Recognition of a DUF4406 domain by a nanobody

A surface made of helices and the edge of a β-sheet poses two chemical problems at once. Its nonpolar side chains need to be covered, while its exposed backbone and charged groups need partners to replace the water that a binder drives off. The site considered here is of this kind, and belongs to a DUF4406 domain-containing protein from Sphingobacteriaceae.

The target sequence is: MNKPKLYISGAITGKPDLNRTKFANATKTFRDLGYIVVNPHEICYDLKEDEWNQCMRRCIIALMDCDTVILLDDWQSSTGATVEYQLAFGIGMEVFNIDLFLKCIQP

The starting binder, a nanobody of 124 residues, is: EVQLVESGGGLVRAGGSLRLSCAASLRGFTLDDVALGWFRQDPGKEREFVAAIDGAFGITSYPDSVKGRFTISKDNARNAVYLQMNNLKPEDTAVYYCAVSYNLKLRPERFQYWGQGTQVTVSS

This is the structural model for those sequences.
Amino acid sequence: MNKPKLYISGAITGKPDLNRTKFANATKTFRDLGYIVVNPHEICYDLKEDEWNQCMRRCIIALMDCDTVILLDDWQSSTGATVEYQLAFGIGMEVFNIDLFLKCIQP
Amino acid sequence: EVQLVESGGGLVRAGGSLRLSCAASLRGFTLDDVALGWFRQDPGKEREFVAAIDGAFGITSYPDSVKGRFTISKDNARNAVYLQMNNLKPEDTAVYYCAVSYNLKLRPERFQYWGQGTQVTVSS
């Protein structure tokens, strides 16, 4: 049985350190469990400040190659995460809050 | 952990209306984090999907048998889910169950937490 490819979605803009630690912790958690994980900060590693449109386009492309979106707890305050959610929902991807997904995959 | 308690069932004449309520106890998360639904079941039959709403944006789904007559809604402040049932017919008689899914995709087969049910009886 193949594990789904995960996309981590959450708030970046306006957060301390752009939430890098929160994304990194979620990414490490699932990679340690054997999942392939897309972290937006890794997708946009080379982009400058104020290059939000370019980052979003890259992230949308990466999202469309994933099976499941994992929502961080602060996602609703983010324009980017809202776009990602609506797109994922509209094309039939599975979507979970991170804590609820963890409950589903742990014994 | 997840507890769902339905209320508002009863006896009603055909053509009448009823509003079902579901009190949700969602330790550590809110109604916005989950998909919510209503199902119904006659004795000896499989449960029938009636309505669903996604927690984040309120997108709803209904089968043709109830579309236009039933409306699902939620109230985050009260941790409550509602089913407004209008123009009731005798074939709507069933035990109605509130349900929750951690998967926000609105698929009937993904609902995994259920209430105890409330009886709705529609007389001629």

Residues are numbered sequentially along each chain, without antibody-specific numbering. All structures and binding effects come from computation, and none has been measured.

In the starting model, the binder's CDR2 loop lies against the target's helical residues W75, T82, Y85, Q86 and F89. CDR3 meets the target strand containing E94, V95 and F96, and reaches the helix bearing L100, K103 and C104. CDR1 touches that helix too. Each mutant is made from, and compared with, the best design so far, called the template.

The first mutant is F29K/Y102V/R110K. F29, in CDR1, rests on target L100. In CDR3, Y102 lies across target F96, L100, K103 and C104, and R110 forms a salt bridge with target E94. Computed binding goes down sharply. The mutant has no reliable bound model, so its contacts are unknown. Losing two aromatic rings could be costly, but the replacements cannot be judged separately.

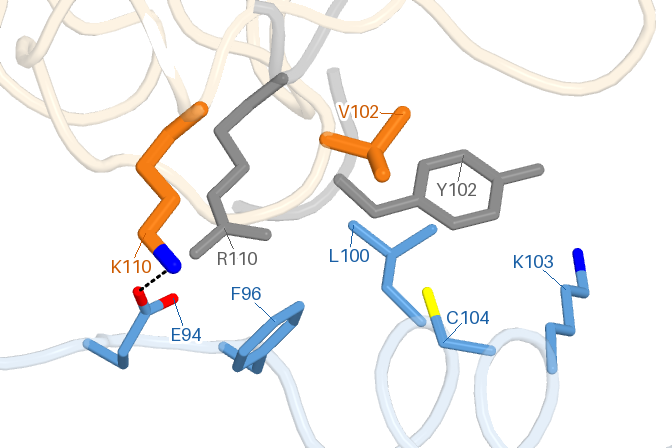
Y102V and R110K near target E94, F96, L100, K103 and C104, with old side chains in gray, new ones in orange and target residues in blue. Only one of the repeated predictions is pictured each time, with dashes for its possible hydrogen bonds; the text counts only contacts that most of the models share.

Y102L/N103S/K105R alters three CDR3 residues. Besides the tyrosine, it replaces N103, which hydrogen-bonds to target E94 and lies against E94 and F96, and K105, which touches target G92 and hydrogen-bonds to its backbone. The combination is predicted to be harmful. Its placement on the target is uncertain, and no single cause can be assigned.

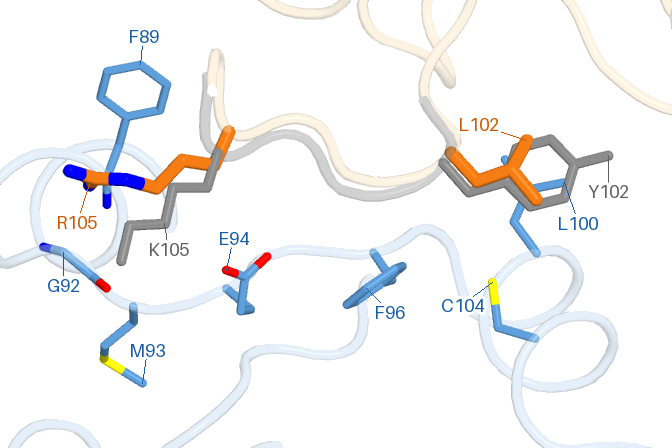
Y102L and K105R near target F89, G92, E94, F96 and L100.

Y102M/N103M puts methionine at both binder positions that flank target F96. Computed binding falls steeply, again without a dependable model of the complex. Methionine offers neither a flat ring nor the hydrogen bonding of an amide, and either loss could matter.

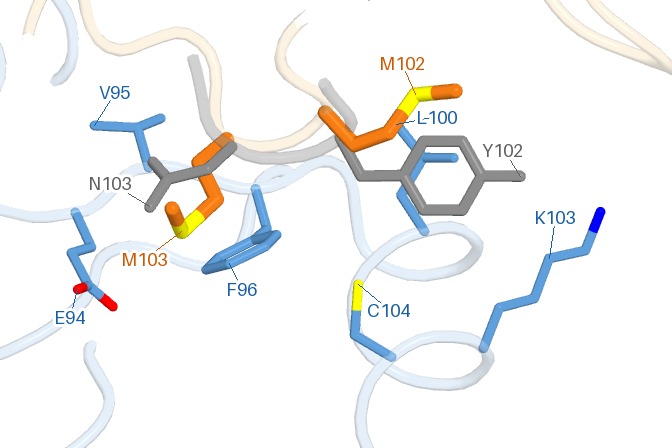
Y102M and N103M beside target E94, F96, L100 and K103.

Y102L alone changes the residue covering target F96, L100, K103 and C104. It is predicted to be very harmful, and no convincing bound arrangement emerges. Since leucine is itself hydrophobic, nonpolar character is apparently not enough here. The shape, reach or hydroxyl of tyrosine seems to be needed.

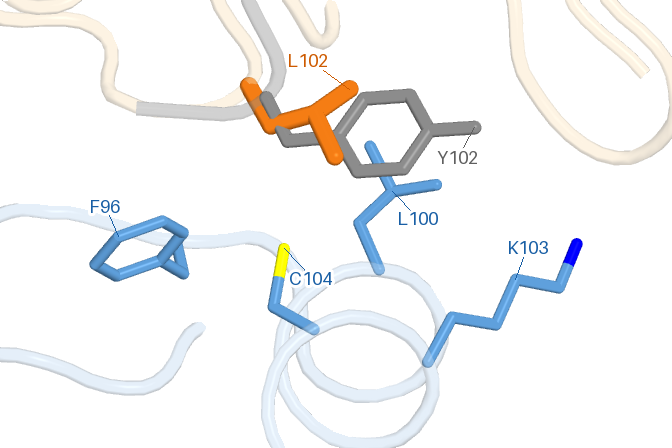
Y102L beside target F96, L100, K103 and C104.

F29L/N103V replaces the CDR1 ring on target L100 and the CDR3 amide bonded to target E94. A large drop in computed binding follows, and the contacts cannot be established. With Y102 intact, the result suggests that at least one of these two other positions is also sensitive.

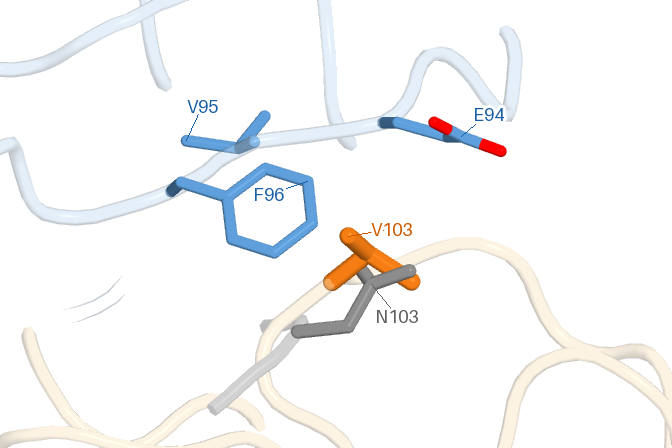
N103V beside target E94, V95 and F96.

R27Q changes a CDR1 arginine that makes no persistent contact with the target. The replacement is predicted to be harmless, with computed binding essentially level. Glutamine also stays clear of the target, which probably explains the indifference. The template keeps its arginine.

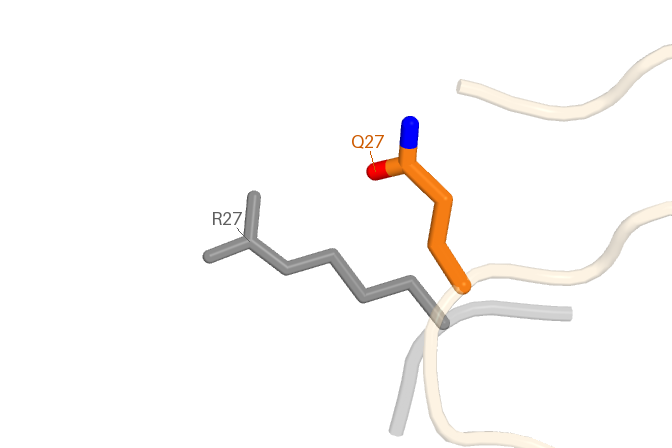
R27Q, with no target residue close enough to be drawn.

D54E/I59R/Y102L joins the leucine replacement to two in CDR2. There D54 hydrogen-bonds to target Y85, and both D54 and I59 lie against target F89. Computed binding goes down, and the bound geometry is uncertain. Y102L could account for the loss by itself, so little is learned about CDR2.

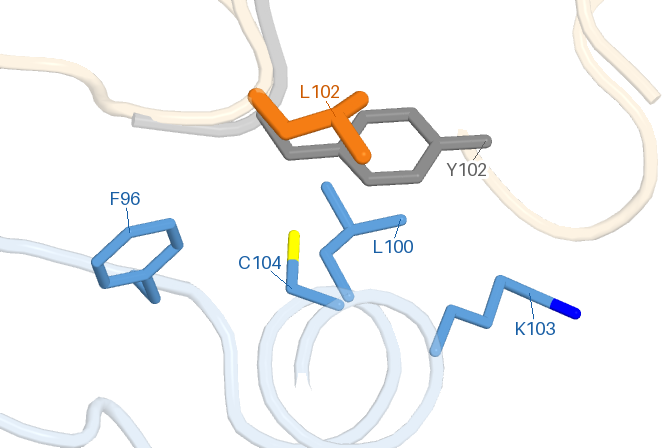
Y102L, from the triple mutant, near target F96, L100, K103 and C104.

N103L/K105S replaces the CDR3 side chains that hydrogen-bond to target E94 and to the backbone of target G92. The pair is predicted to be strongly harmful and yields no trustworthy complex. Leucine next to a carboxylate could deprive it of water without supplying a partner, although the serine may share responsibility.

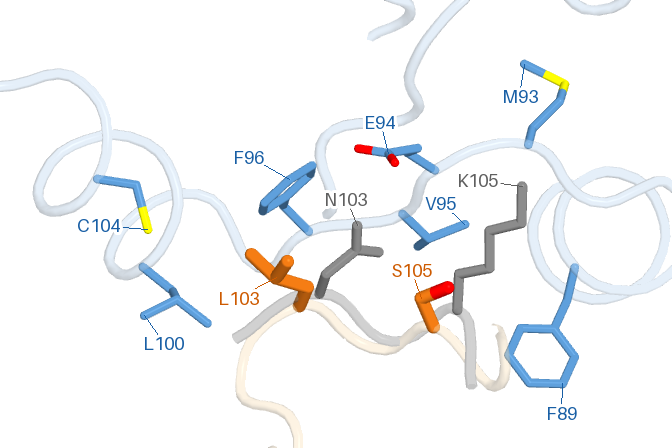
N103L and K105S near target F89, M93, E94, V95 and F96.

I59A/Y102E/N103D shortens the binder's contact with target F89 and puts acids at the two positions beside target F96. Computed binding drops a long way, with no well-defined placement. Plausible causes include lost nonpolar surface and repulsion between the new aspartate and target E94.

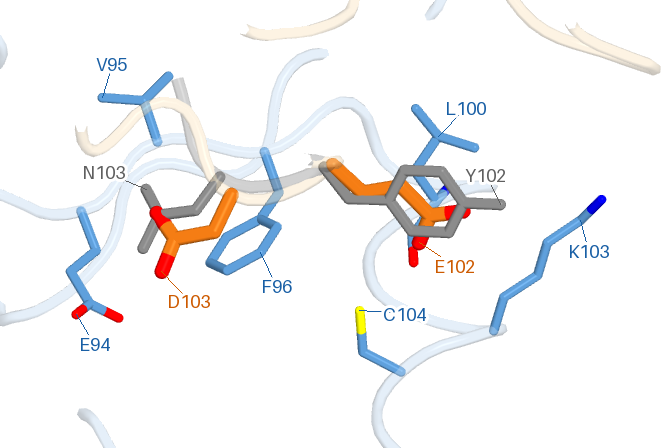
Y102E and N103D laid onto the template's pose, near target E94, F96, L100 and K103.

K105T replaces the CDR3 lysine that reaches to target G92 and its backbone. Computed binding goes up greatly, and this mutant becomes the template. Threonine hydrogen-bonds to the backbone of target M93 and fits against target F89, E94 and V95. A short, branched side chain may make such a bond with less loss of freedom than lysine. Arginine and serine appeared here only alongside other replacements, so their own effects remain unknown.

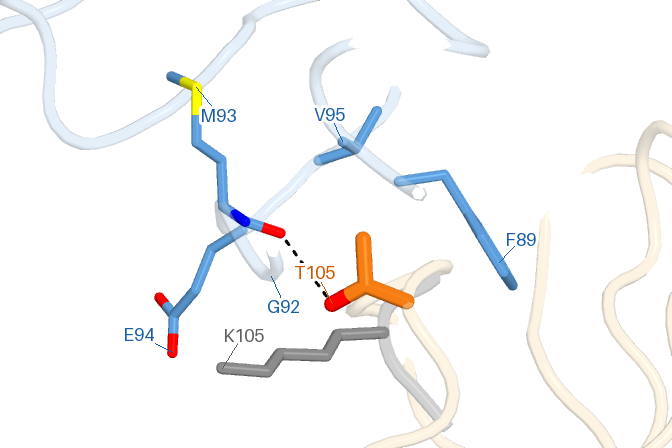
K105T among target F89, G92, M93, E94 and V95.

Y102W/N103D/L106R is made on this new template. Y102 still covers its patch, N103 bonds to target E94 and now also to the backbone of target V95, and L106 rests on target F89. The set is predicted to be very harmful. Tryptophan retains target F96 and L100 but loses K103 and C104. Aspartate keeps the backbone bond but brings a negative charge close to target E94. Arginine stays on target F89 and bonds to target Y85, while the binder's D54 and I59 shift from F89 toward Y85. Charge repulsion and incomplete coverage are both likely contributors.

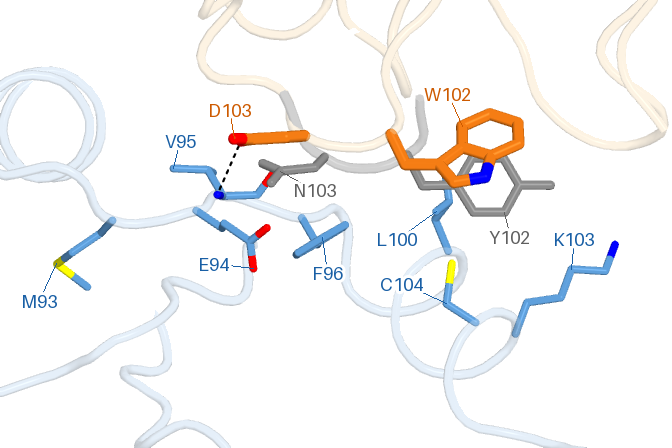
Y102W and N103D near target E94, V95, F96, L100, K103 and C104.

D54E/I59Y/L104F changes the CDR2 pair on target F89, including the acid bonded to target Y85. It also changes L104 in CDR3, which touches target Y85 and V95 and pairs with V95 backbone to backbone. Together they are predicted to be helpful, and all three enter the template. E54 preserves the contacts of the aspartate, and Y59 adds a hydrogen bond to target Q86. F104 keeps the leucine's contacts and extends to target L71 and N97. The binder's T105 loses its packing against target F89, E94 and V95. The larger side chains probably fill available space, though none can be credited individually.

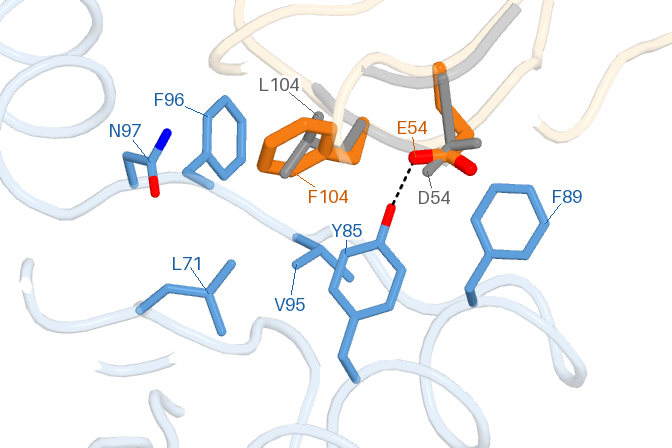
L104F and D54E near target L71, Y85, F89, V95 and N97.

Y102R exchanges the ring over target F96, L100, K103 and C104 for a long, basic side chain. Computed binding goes down heavily, and the complex is no longer placed with confidence. A positive charge probably suits neither the nonpolar patch nor the neighboring target K103.

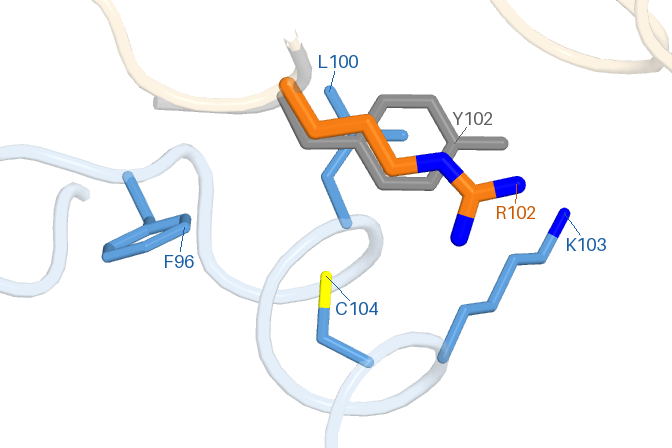
Y102R beside target F96, L100, K103 and C104.

V34I/F57Y alters a CDR1 valine that only grazes target L100 and a CDR2 ring set against target W75, T82, Y85 and Q86. Computed binding goes up, and the template takes both replacements. I34 remains marginal, while Y57 keeps the ring's contacts except for target T82. Elsewhere, the binder's Y59 settles against target Q86 and its T105 against target G92. These small adjustments do not clearly explain the gain or show which replacement produces it.

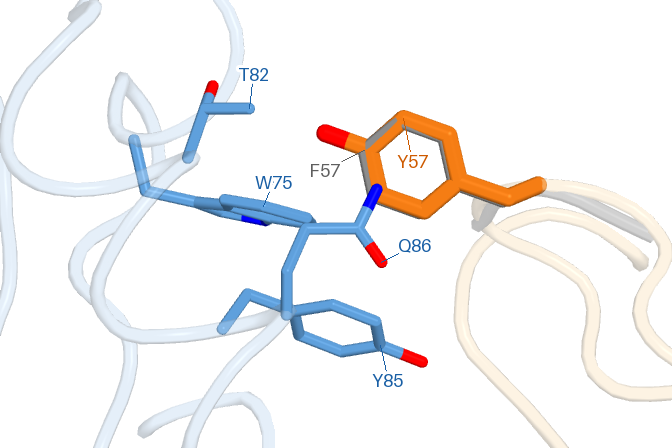
F57Y among target W75, T82, Y85 and Q86.

L106R, this time alone, replaces the CDR3 leucine on target F89. The prediction is that it is harmful. Arginine still touches that ring but gains no polar partner, and the binder's T105 loses its packing on target G92. The position appears better served by a compact nonpolar group.

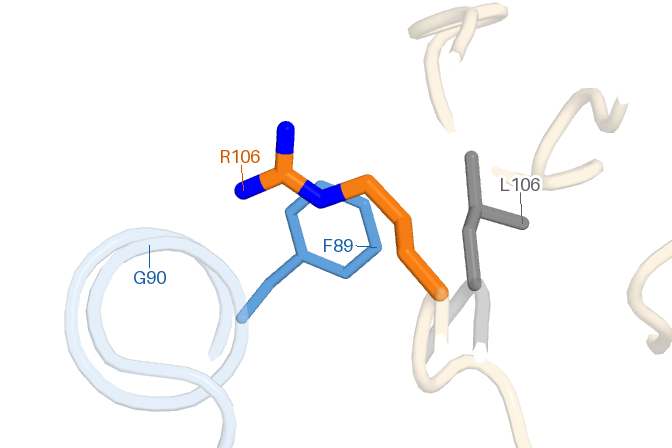
L106R beside target F89 and G90.

A56D/N103Q/R107F spans two loops. A56, in CDR2, lies against target W75 and Y85, and N103 bonds to target E94 and the V95 backbone. R107, in CDR3, bonds in this template to the backbone of target G92 and forms a salt bridge with E94. Computed binding goes down. D56 gains a bond to target Q76 but leaves Y85, Q103 loses both hydrogen bonds, and F107 merely touches G92. The binder's R110 picks up bonds to the target backbone at G92 and M93, while its Y57, Y59 and T105 lose some packing. The new bonds apparently fail to offset the losses.

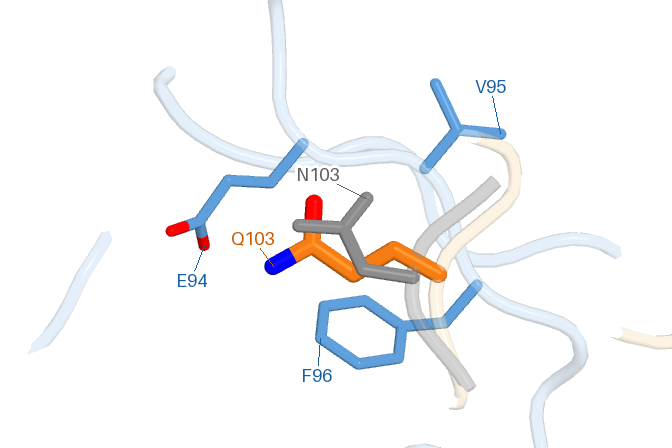
N103Q beside target E94, V95 and F96.

Y102L returns on the current template, again replacing the ring across target F96, L100, K103 and C104. Here too it is predicted to be harmful, though less severely than in the starting design. A bound model persists, with leucine touching target F96, L100 and C104 but not K103. Stronger contacts elsewhere may now hold the binder in place despite the poorer coverage.

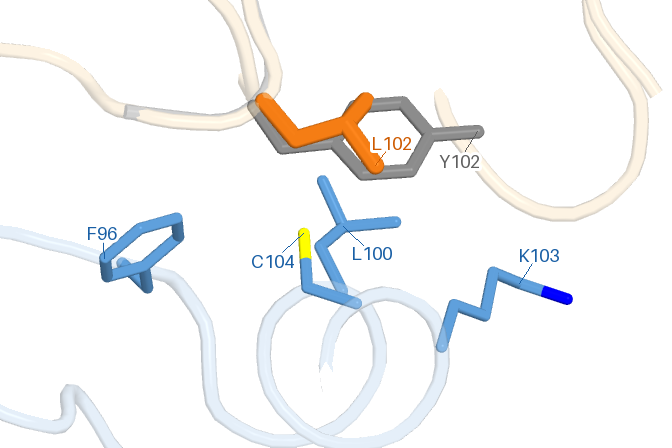
Y102L in the current template, near target F96, L100, K103 and C104.

The best design overall is V34I/D54E/F57Y/I59Y/L104F/K105T. Its computed binding is far above that of the start, and its interface is predicted with confidence.

Its sequence is: EVQLVESGGGLVRAGGSLRLSCAASLRGFTLDDIALGWFRQDPGKEREFVAAIEGAYGYTSYPDSVKGRFTISKDNARNAVYLQMNNLKPEDTAVYYCAVSYNFTLRPERFQYWGQGTQVTVSS

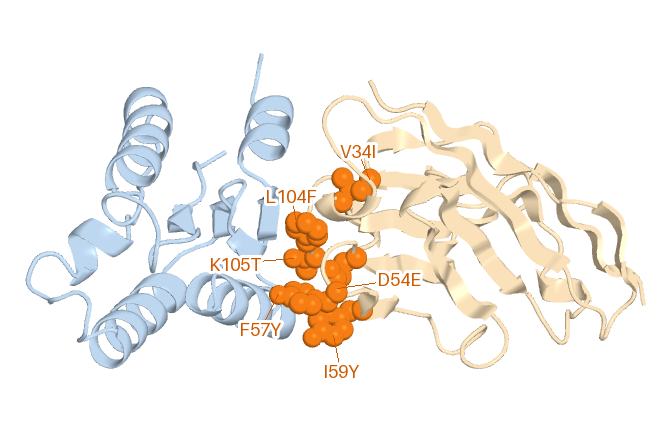
The whole final complex, with the target in pale blue, the binder in pale orange and side chains that differ from the start as orange spheres.

The predictions favor a binder that follows the target's strand edge with hydrogen bonds and covers the surfaces on either side with rings. In CDR3, they favor tyrosine at 102, spanning target F96, L100, K103 and C104, and threonine at 105, bonded to the backbone of target M93. Leucine at 106 suits target F89. These three choices are supported by single replacements.

The other preferences rest on combined replacements and modelled contacts. Asparagine at 103 partners target E94 and the V95 backbone, phenylalanine at 104 reaches target L71 and Y85 while pairing with V95, and arginines at 107 and 110 complement E94. In CDR2, alanine at 56 and tyrosines at 57 and 59 cover target W75, Y85, Q86 and F89, with an acid at 54 bonded to Y85. In CDR1, F29 covers target L100. The predictions argue against exchanging Y102 for an aliphatic or charged residue and against arginine at 106. More tentatively, they also disfavor placing an acid beside target E94 or removing its polar partners.